# Antibody Fv substitutions against a UDP-glucose/GDP-mannose dehydrogenase N-terminal domain-containing protein

The target is a bacterial UDP-glucose/GDP-mannose dehydrogenase N-terminal domain-containing protein.

Target sequence: MSITVAGTGYVGLVTGVCLAELGHQVTCIDIQEEKIETLQAGHSPIYEPGLEPLLQNNLSSGRLDFTTDSQSAHK

Starting Fv, numbered sequentially along each chain: VH: EVQLVESGGGLVQPGGSLRLSCAASGFTFSGFFMSWVRQAPGKGLEWVSLIFLGDIINYADSVKGRFIISRDNSKNTLYLQMNSLRAEDTAVYYCARVDVELYMDVWGQGTTVTVSS VL: DIQLTQSPSFLSASVGDRVTITCRASQGIDDDLAWYQQKPGKAPKLLIYGASNLQSGVPSRFSGSGSGTEFKLTISSLQPEDFATYYCQQYGYQPPWTFGQGTRLEIK

All structures and outcomes here are computed predictions, not measurements.

## VH Phe33→Ile + VH Asn58→Phe + VL Tyr91→Arg

This variant is predicted to bind more weakly than the starting design. Originally, VH Phe33 in CDR-H1 rests against target Cys18, VH Asn58 in CDR-H2 hydrogen-bonds to target Tyr10, and VL Tyr91 in CDR-L3 grazes target Val11. The variant cannot be placed reliably on the target, and no single substitution can be blamed.

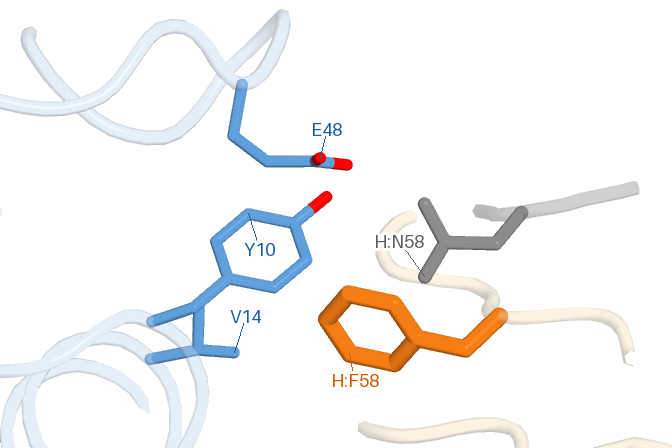
VH Asn58→Phe near target Tyr10, Val14 and Glu48, with the old side chain gray, the new one orange and target residues blue. In every panel, a dashed line is a polar contact in that particular model; some don't hold up in repeat predictions, and the text doesn't count them.

## VH Ile57→Thr

The substitution is predicted to be harmful. VH Ile57 in CDR-H2 only brushes target Glu48, yet with the smaller, polar threonine the binding mode becomes uncertain. So faint a contact does not explain the loss.

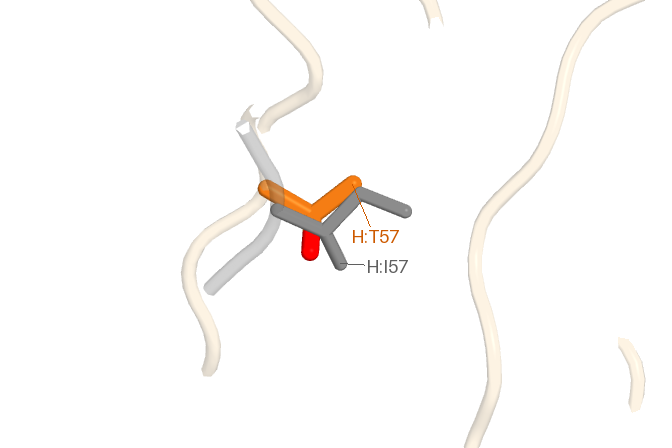
VH Ile57→Thr, with no target residue close enough to be drawn.

## VH Phe33→Leu

This change is predicted to destabilize the complex. The VH Phe33 ring lies against Cys18 on a target helix, whereas leucine yields no dependable model. Leucine is also hydrophobic, so the ring's size or flat shape probably matters. The starting design remains the current lead.

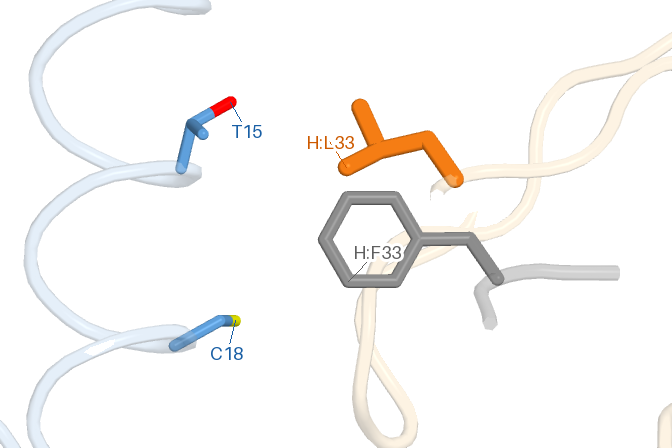
VH Phe33→Leu beside target Thr15 and Cys18.

## VH Gly31→Glu

The result is a predicted gain, and the variant becomes the current lead. VH Gly31 in CDR-H1 scarcely reaches target Leu22, but glutamate settles against it. Although its tip is charged, glutamate has a hydrocarbon stem that may cover part of the leucine.

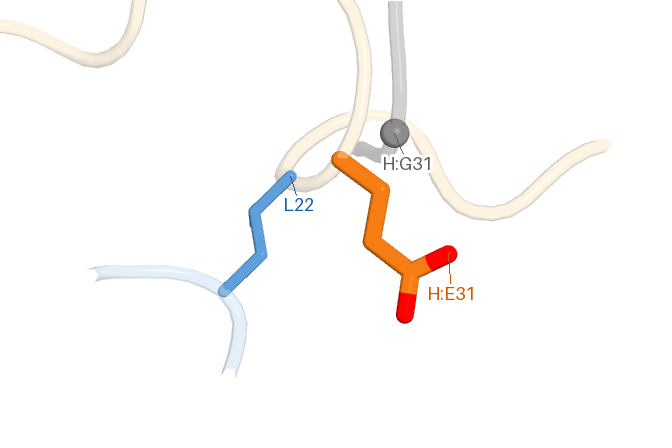
VH Gly31→Glu beside target Leu22.

## VH Leu53→Phe + VH Val100→Leu + VL Tyr93→Pro

Together these bring a large predicted loss. In the current lead, VH Leu53 in CDR-H2 contacts target Cys18, Glu21 and Leu22, VH Val100 in CDR-H3 meets target Leu19, and VL Tyr93 in CDR-L3 skims target Tyr10 and Val11. No credible complex emerges afterward. The larger side chains could crowd the helix, or proline could distort CDR-L3, but these effects cannot be separated.

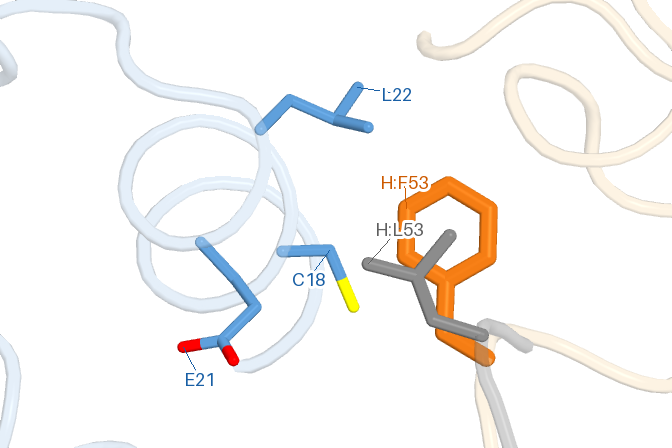
VH Leu53→Phe near target Cys18, Glu21 and Leu22.

## VH Gly54→Tyr

This variant is predicted to bind more weakly than the current lead. VH Gly54 in CDR-H2 has no consistent contact, while tyrosine reaches target Cys18 and Glu21, and VL Trp97 picks up target Val11. However, VH Phe52 loses target Cys18, VH Leu53 loses target Glu21, and VH Ile56 loses target Leu51. In this loop, the new ring seems to displace its neighbors' contacts.

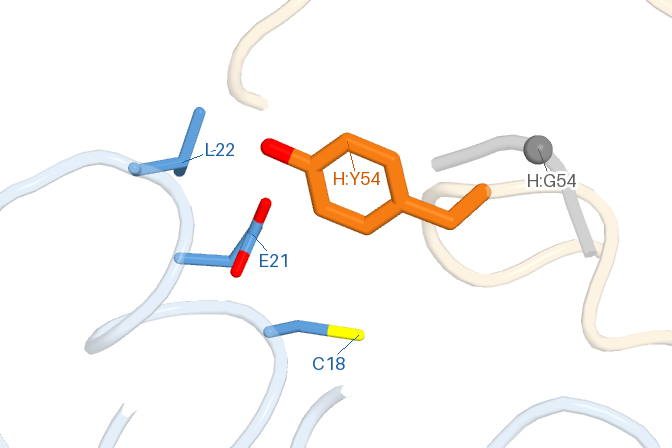
VH Gly54→Tyr near target Cys18, Glu21 and Leu22.

## VH Ile57→Thr with VH Glu31 present

The substitution is again predicted to be harmful. Threonine keeps the faint contact with target Glu48 and just reaches target Tyr10. VL Trp97 gains target Val11, but both it and VL Gln94 leave target Tyr10, and VH Leu53 leaves target Glu21. The cost may therefore arise elsewhere in the interface.

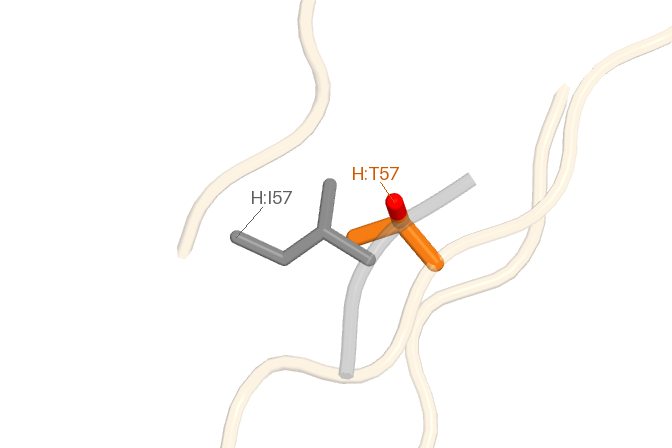
VH Ile57→Thr, with no target residue near enough to show.

## VH Asp55→Gly + VH Ile56→Phe + VH Ile57→Thr

This CDR-H2 combination is predicted to stabilize the complex and becomes the current lead. VH Gly55 gives up the aspartate's glancing contacts with target Pro49 and Gly50. VH Phe56 keeps the isoleucine's partners, target Val14, Glu48 and Leu51, and adds Cys18, Gly50 and Leu54. VH Thr57 forms a backbone hydrogen bond to target Tyr10.

The Fv also shifts. VH Phe33 gains target Thr15 and Leu19, and VH Phe52 gains target Val11 while losing Cys18. VH Leu53 loses target Glu21, and VH Asn58 loses its hydrogen bond. A ring spanning this largely hydrophobic patch is a plausible benefit, but the credit belongs to the combination.

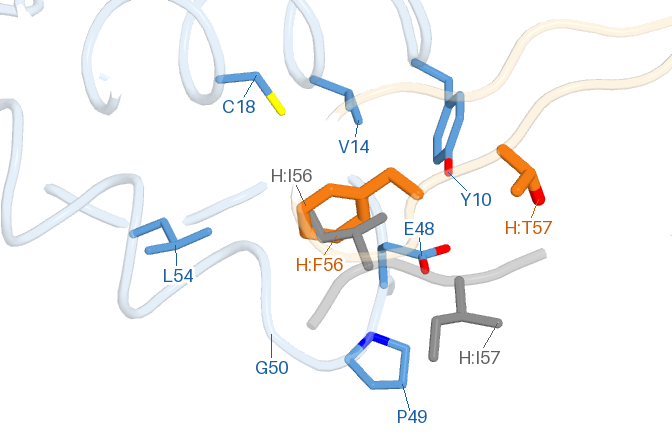
VH Ile56→Phe + VH Ile57→Thr with target Tyr10, Val14, Cys18, Glu48, Pro49, Gly50 and Leu54.

## VH Phe33→Leu with VH Phe56 present

This time the predicted loss is large. VH Phe33 now covers target Thr15, Cys18 and Leu19, and leucine again leaves the complex without a trustworthy structure. The ring's broader role in the shifted interface may explain the greater penalty.

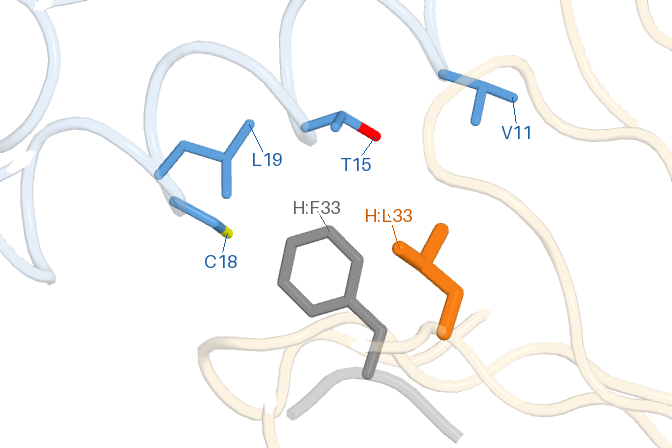
VH Phe33→Leu near target Val11, Thr15, Cys18 and Leu19.

## VH Gly54→Tyr with VH Phe56 present

The variant is predicted to bind much more tightly and becomes the current lead. Where glycine has no stable contact, tyrosine meets target Cys18, Glu21 and now also Leu54. VH Phe52 exchanges target Thr15 for Tyr10.

The same substitution is predicted to be harmful before residues 55–57 of VH change. The remodeled loop apparently lets the ring bridge two target helices at little cost to its neighbors, so a rejected substitution can merit another test once its surroundings differ.

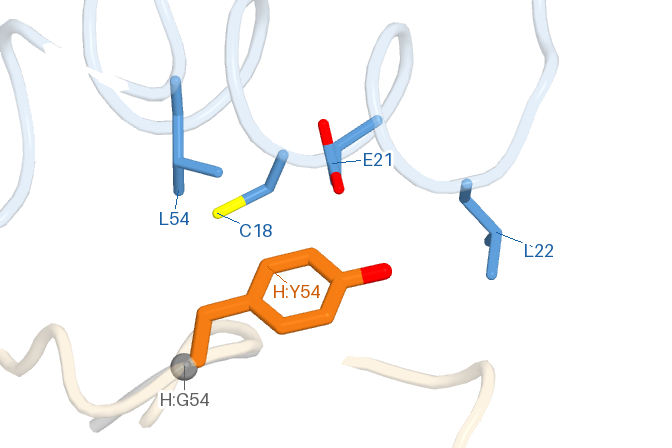
VH Gly54→Tyr with target Cys18, Glu21, Leu22 and Leu54.

## VH Tyr54→Trp

Tryptophan is predicted to be very harmful. It retains target Cys18 and Glu21 but contacts Leu22 in place of Leu54, while VH Phe52 returns from target Tyr10 to Thr15. Both aromatic placements at VH position 54 that miss target Leu54 fare poorly, suggesting that where the ring lies matters more than its bulk.

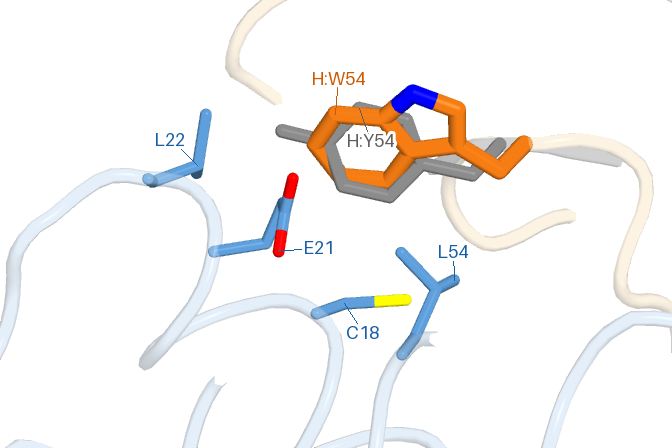
VH Tyr54→Trp with target Cys18, Glu21, Leu22 and Leu54.

## VH Asn58→Ser

This substitution is predicted to be harmless, with no clear gain, so the current lead stays. VH Asn58 now only grazes target Tyr10 and Val11, and serine grazes Tyr10 alone. With the original hydrogen bond already gone, a shorter polar side chain probably sacrifices little.

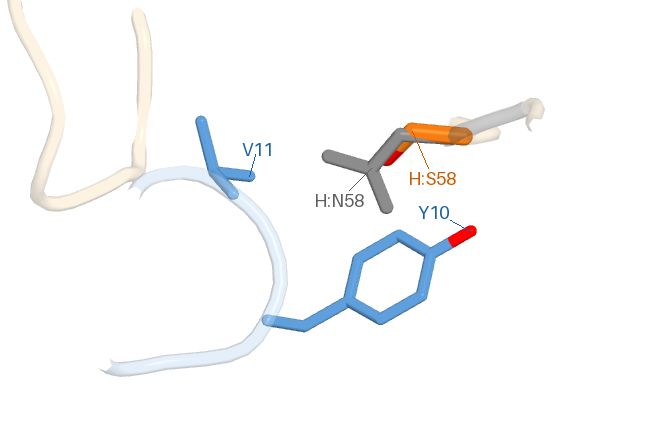
VH Asn58→Ser near target Tyr10 and Val11.

## VH Thr57→Phe

Predicted binding is essentially unchanged, and threonine is retained. Phenylalanine preserves the backbone hydrogen bond to target Tyr10, although VH Phe52 loses its contact with that residue. A main-chain bond can survive a very different side chain, which may explain the tolerance in this version of the loop.

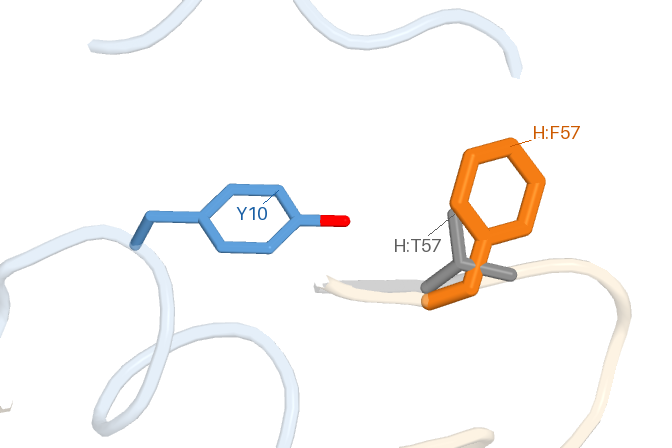
VH Thr57→Phe beside target Tyr10.

## VH Phe56→Ser

Serine is predicted to destabilize the complex severely. VH Phe56 contacts target Val14, Cys18, Glu48, Gly50, Leu51 and Leu54, and without it no reliable binding mode is found. A small hydroxyl-bearing side chain presumably leaves this patch uncovered.

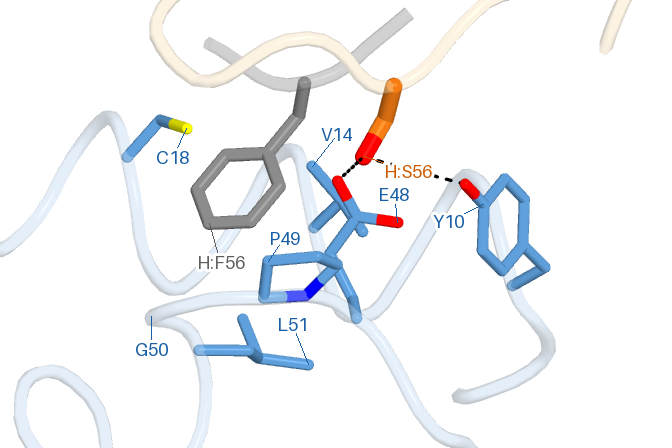
VH Phe56→Ser with target Tyr10, Val14, Cys18, Glu48, Pro49, Gly50 and Leu51.

## VH Phe56→Asn

This variant is also predicted to bind far more weakly, and its placement is uncertain. Asparagine is larger than serine, but its polar amide is a poor replacement for a ring lying against valine and leucines. Both results point to a need for hydrophobic bulk.

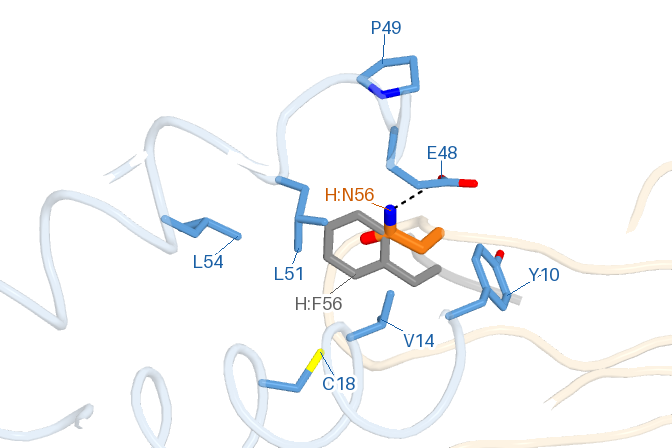
VH Phe56→Asn with target Tyr10, Val14, Cys18, Glu48, Pro49, Leu51 and Leu54.

## VH Glu31→Ile + VH Val100→Met + VL Tyr93→Thr

The combination gives a predicted loss. VH Ile31 still contacts target Leu22, and VH Met100 adds target Met1 to the valine's partners, Ile3 and Leu19. VL Tyr93 lies across target Val5, Ala6, Gly12 and Thr15, whereas threonine retains Gly12 and hydrogen-bonds to the Ala6 backbone. Losing the ring's coverage may outweigh the new bond, though no substitution is isolated.

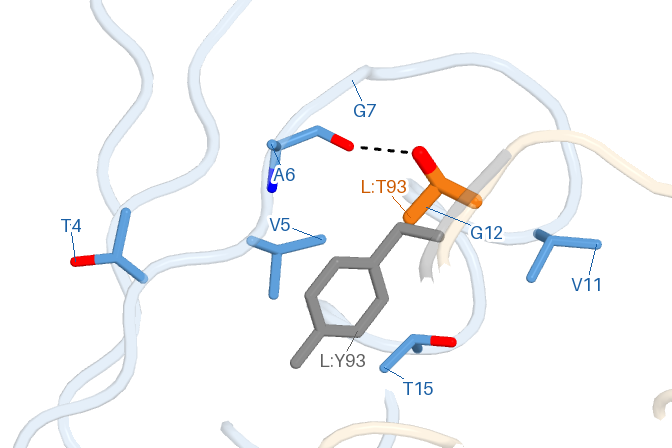
VL Tyr93→Thr with target Thr4, Val5, Ala6, Gly7, Val11, Gly12 and Thr15.

## VH Leu53→Gln

Glutamine is predicted to be strongly harmful. VH Leu53 nestles against target Cys18 and Leu22, and the variant has no convincing docked structure. The likely cause is a polar amide facing a nonpolar stretch of helix.

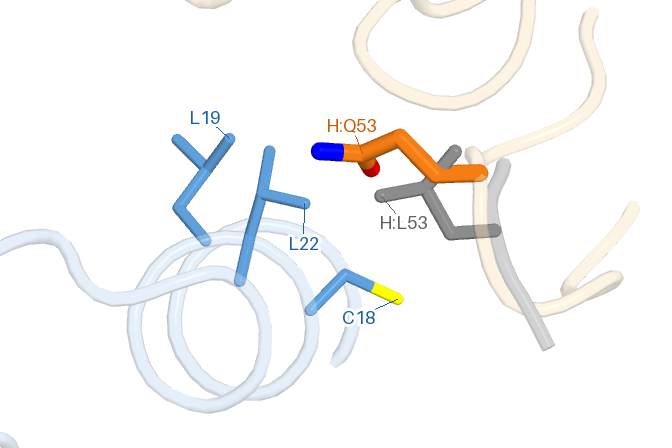
VH Leu53→Gln, laid onto the earlier design's pose, near target Cys18, Leu19 and Leu22.

## The resulting Fv and what the target favors

The best design overall carries VH Gly31→Glu + VH Gly54→Tyr + VH Asp55→Gly + VH Ile56→Phe + VH Ile57→Thr, with VL unchanged. It is predicted to bind much more tightly than the starting Fv, and its interface is modeled with confidence.

Final sequences: VH: EVQLVESGGGLVQPGGSLRLSCAASGFTFSEFFMSWVRQAPGKGLEWVSLIFLYGFTNYADSVKGRFIISRDNSKNTLYLQMNSLRAEDTAVYYCARVDVELYMDVWGQGTTVTVSS VL: DIQLTQSPSFLSASVGDRVTITCRASQGIDDDLAWYQQKPGKAPKLLIYGASNLQSGVPSRFSGSGSGTEFKLTISSLQPEDFATYYCQQYGYQPPWTFGQGTRLEIK

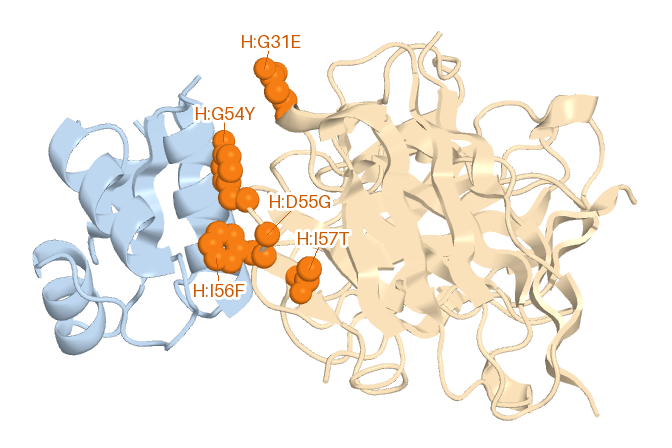
The whole final complex, with the target pale blue, the Fv pale orange and side chains that differ from the start as orange spheres.

The predictions favor hydrophobic coverage of the target helix bearing Val14, Cys18, Leu19 and Leu22, extending to Leu51 and Leu54. They favor phenylalanine at VH 33 and VH 56, leucine at VH 53, and tyrosine at VH 54 once the remodeled loop lets it reach target Leu54. Glutamate is preferred to glycine at VH 31, beside target Leu22.

VH Phe52, VL Pro95 and VL Trp97 gather around target Val11, while VH Val100 and VL Tyr93 reach the target strand at Ile3, Val5 and Ala6, although none of these Fv residues is tested alone. In the final loop, VH 57 contributes a backbone hydrogen bond and accepts threonine or phenylalanine, and VH 58 accepts asparagine or serine.

The predictions argue against polar side chains at VH 53 or VH 56, leucine at VH 33 and tryptophan at VH 54. They also argue against introducing VH Tyr54 or VH Thr57 alone into the original CDR-H2, whose residues are best judged together.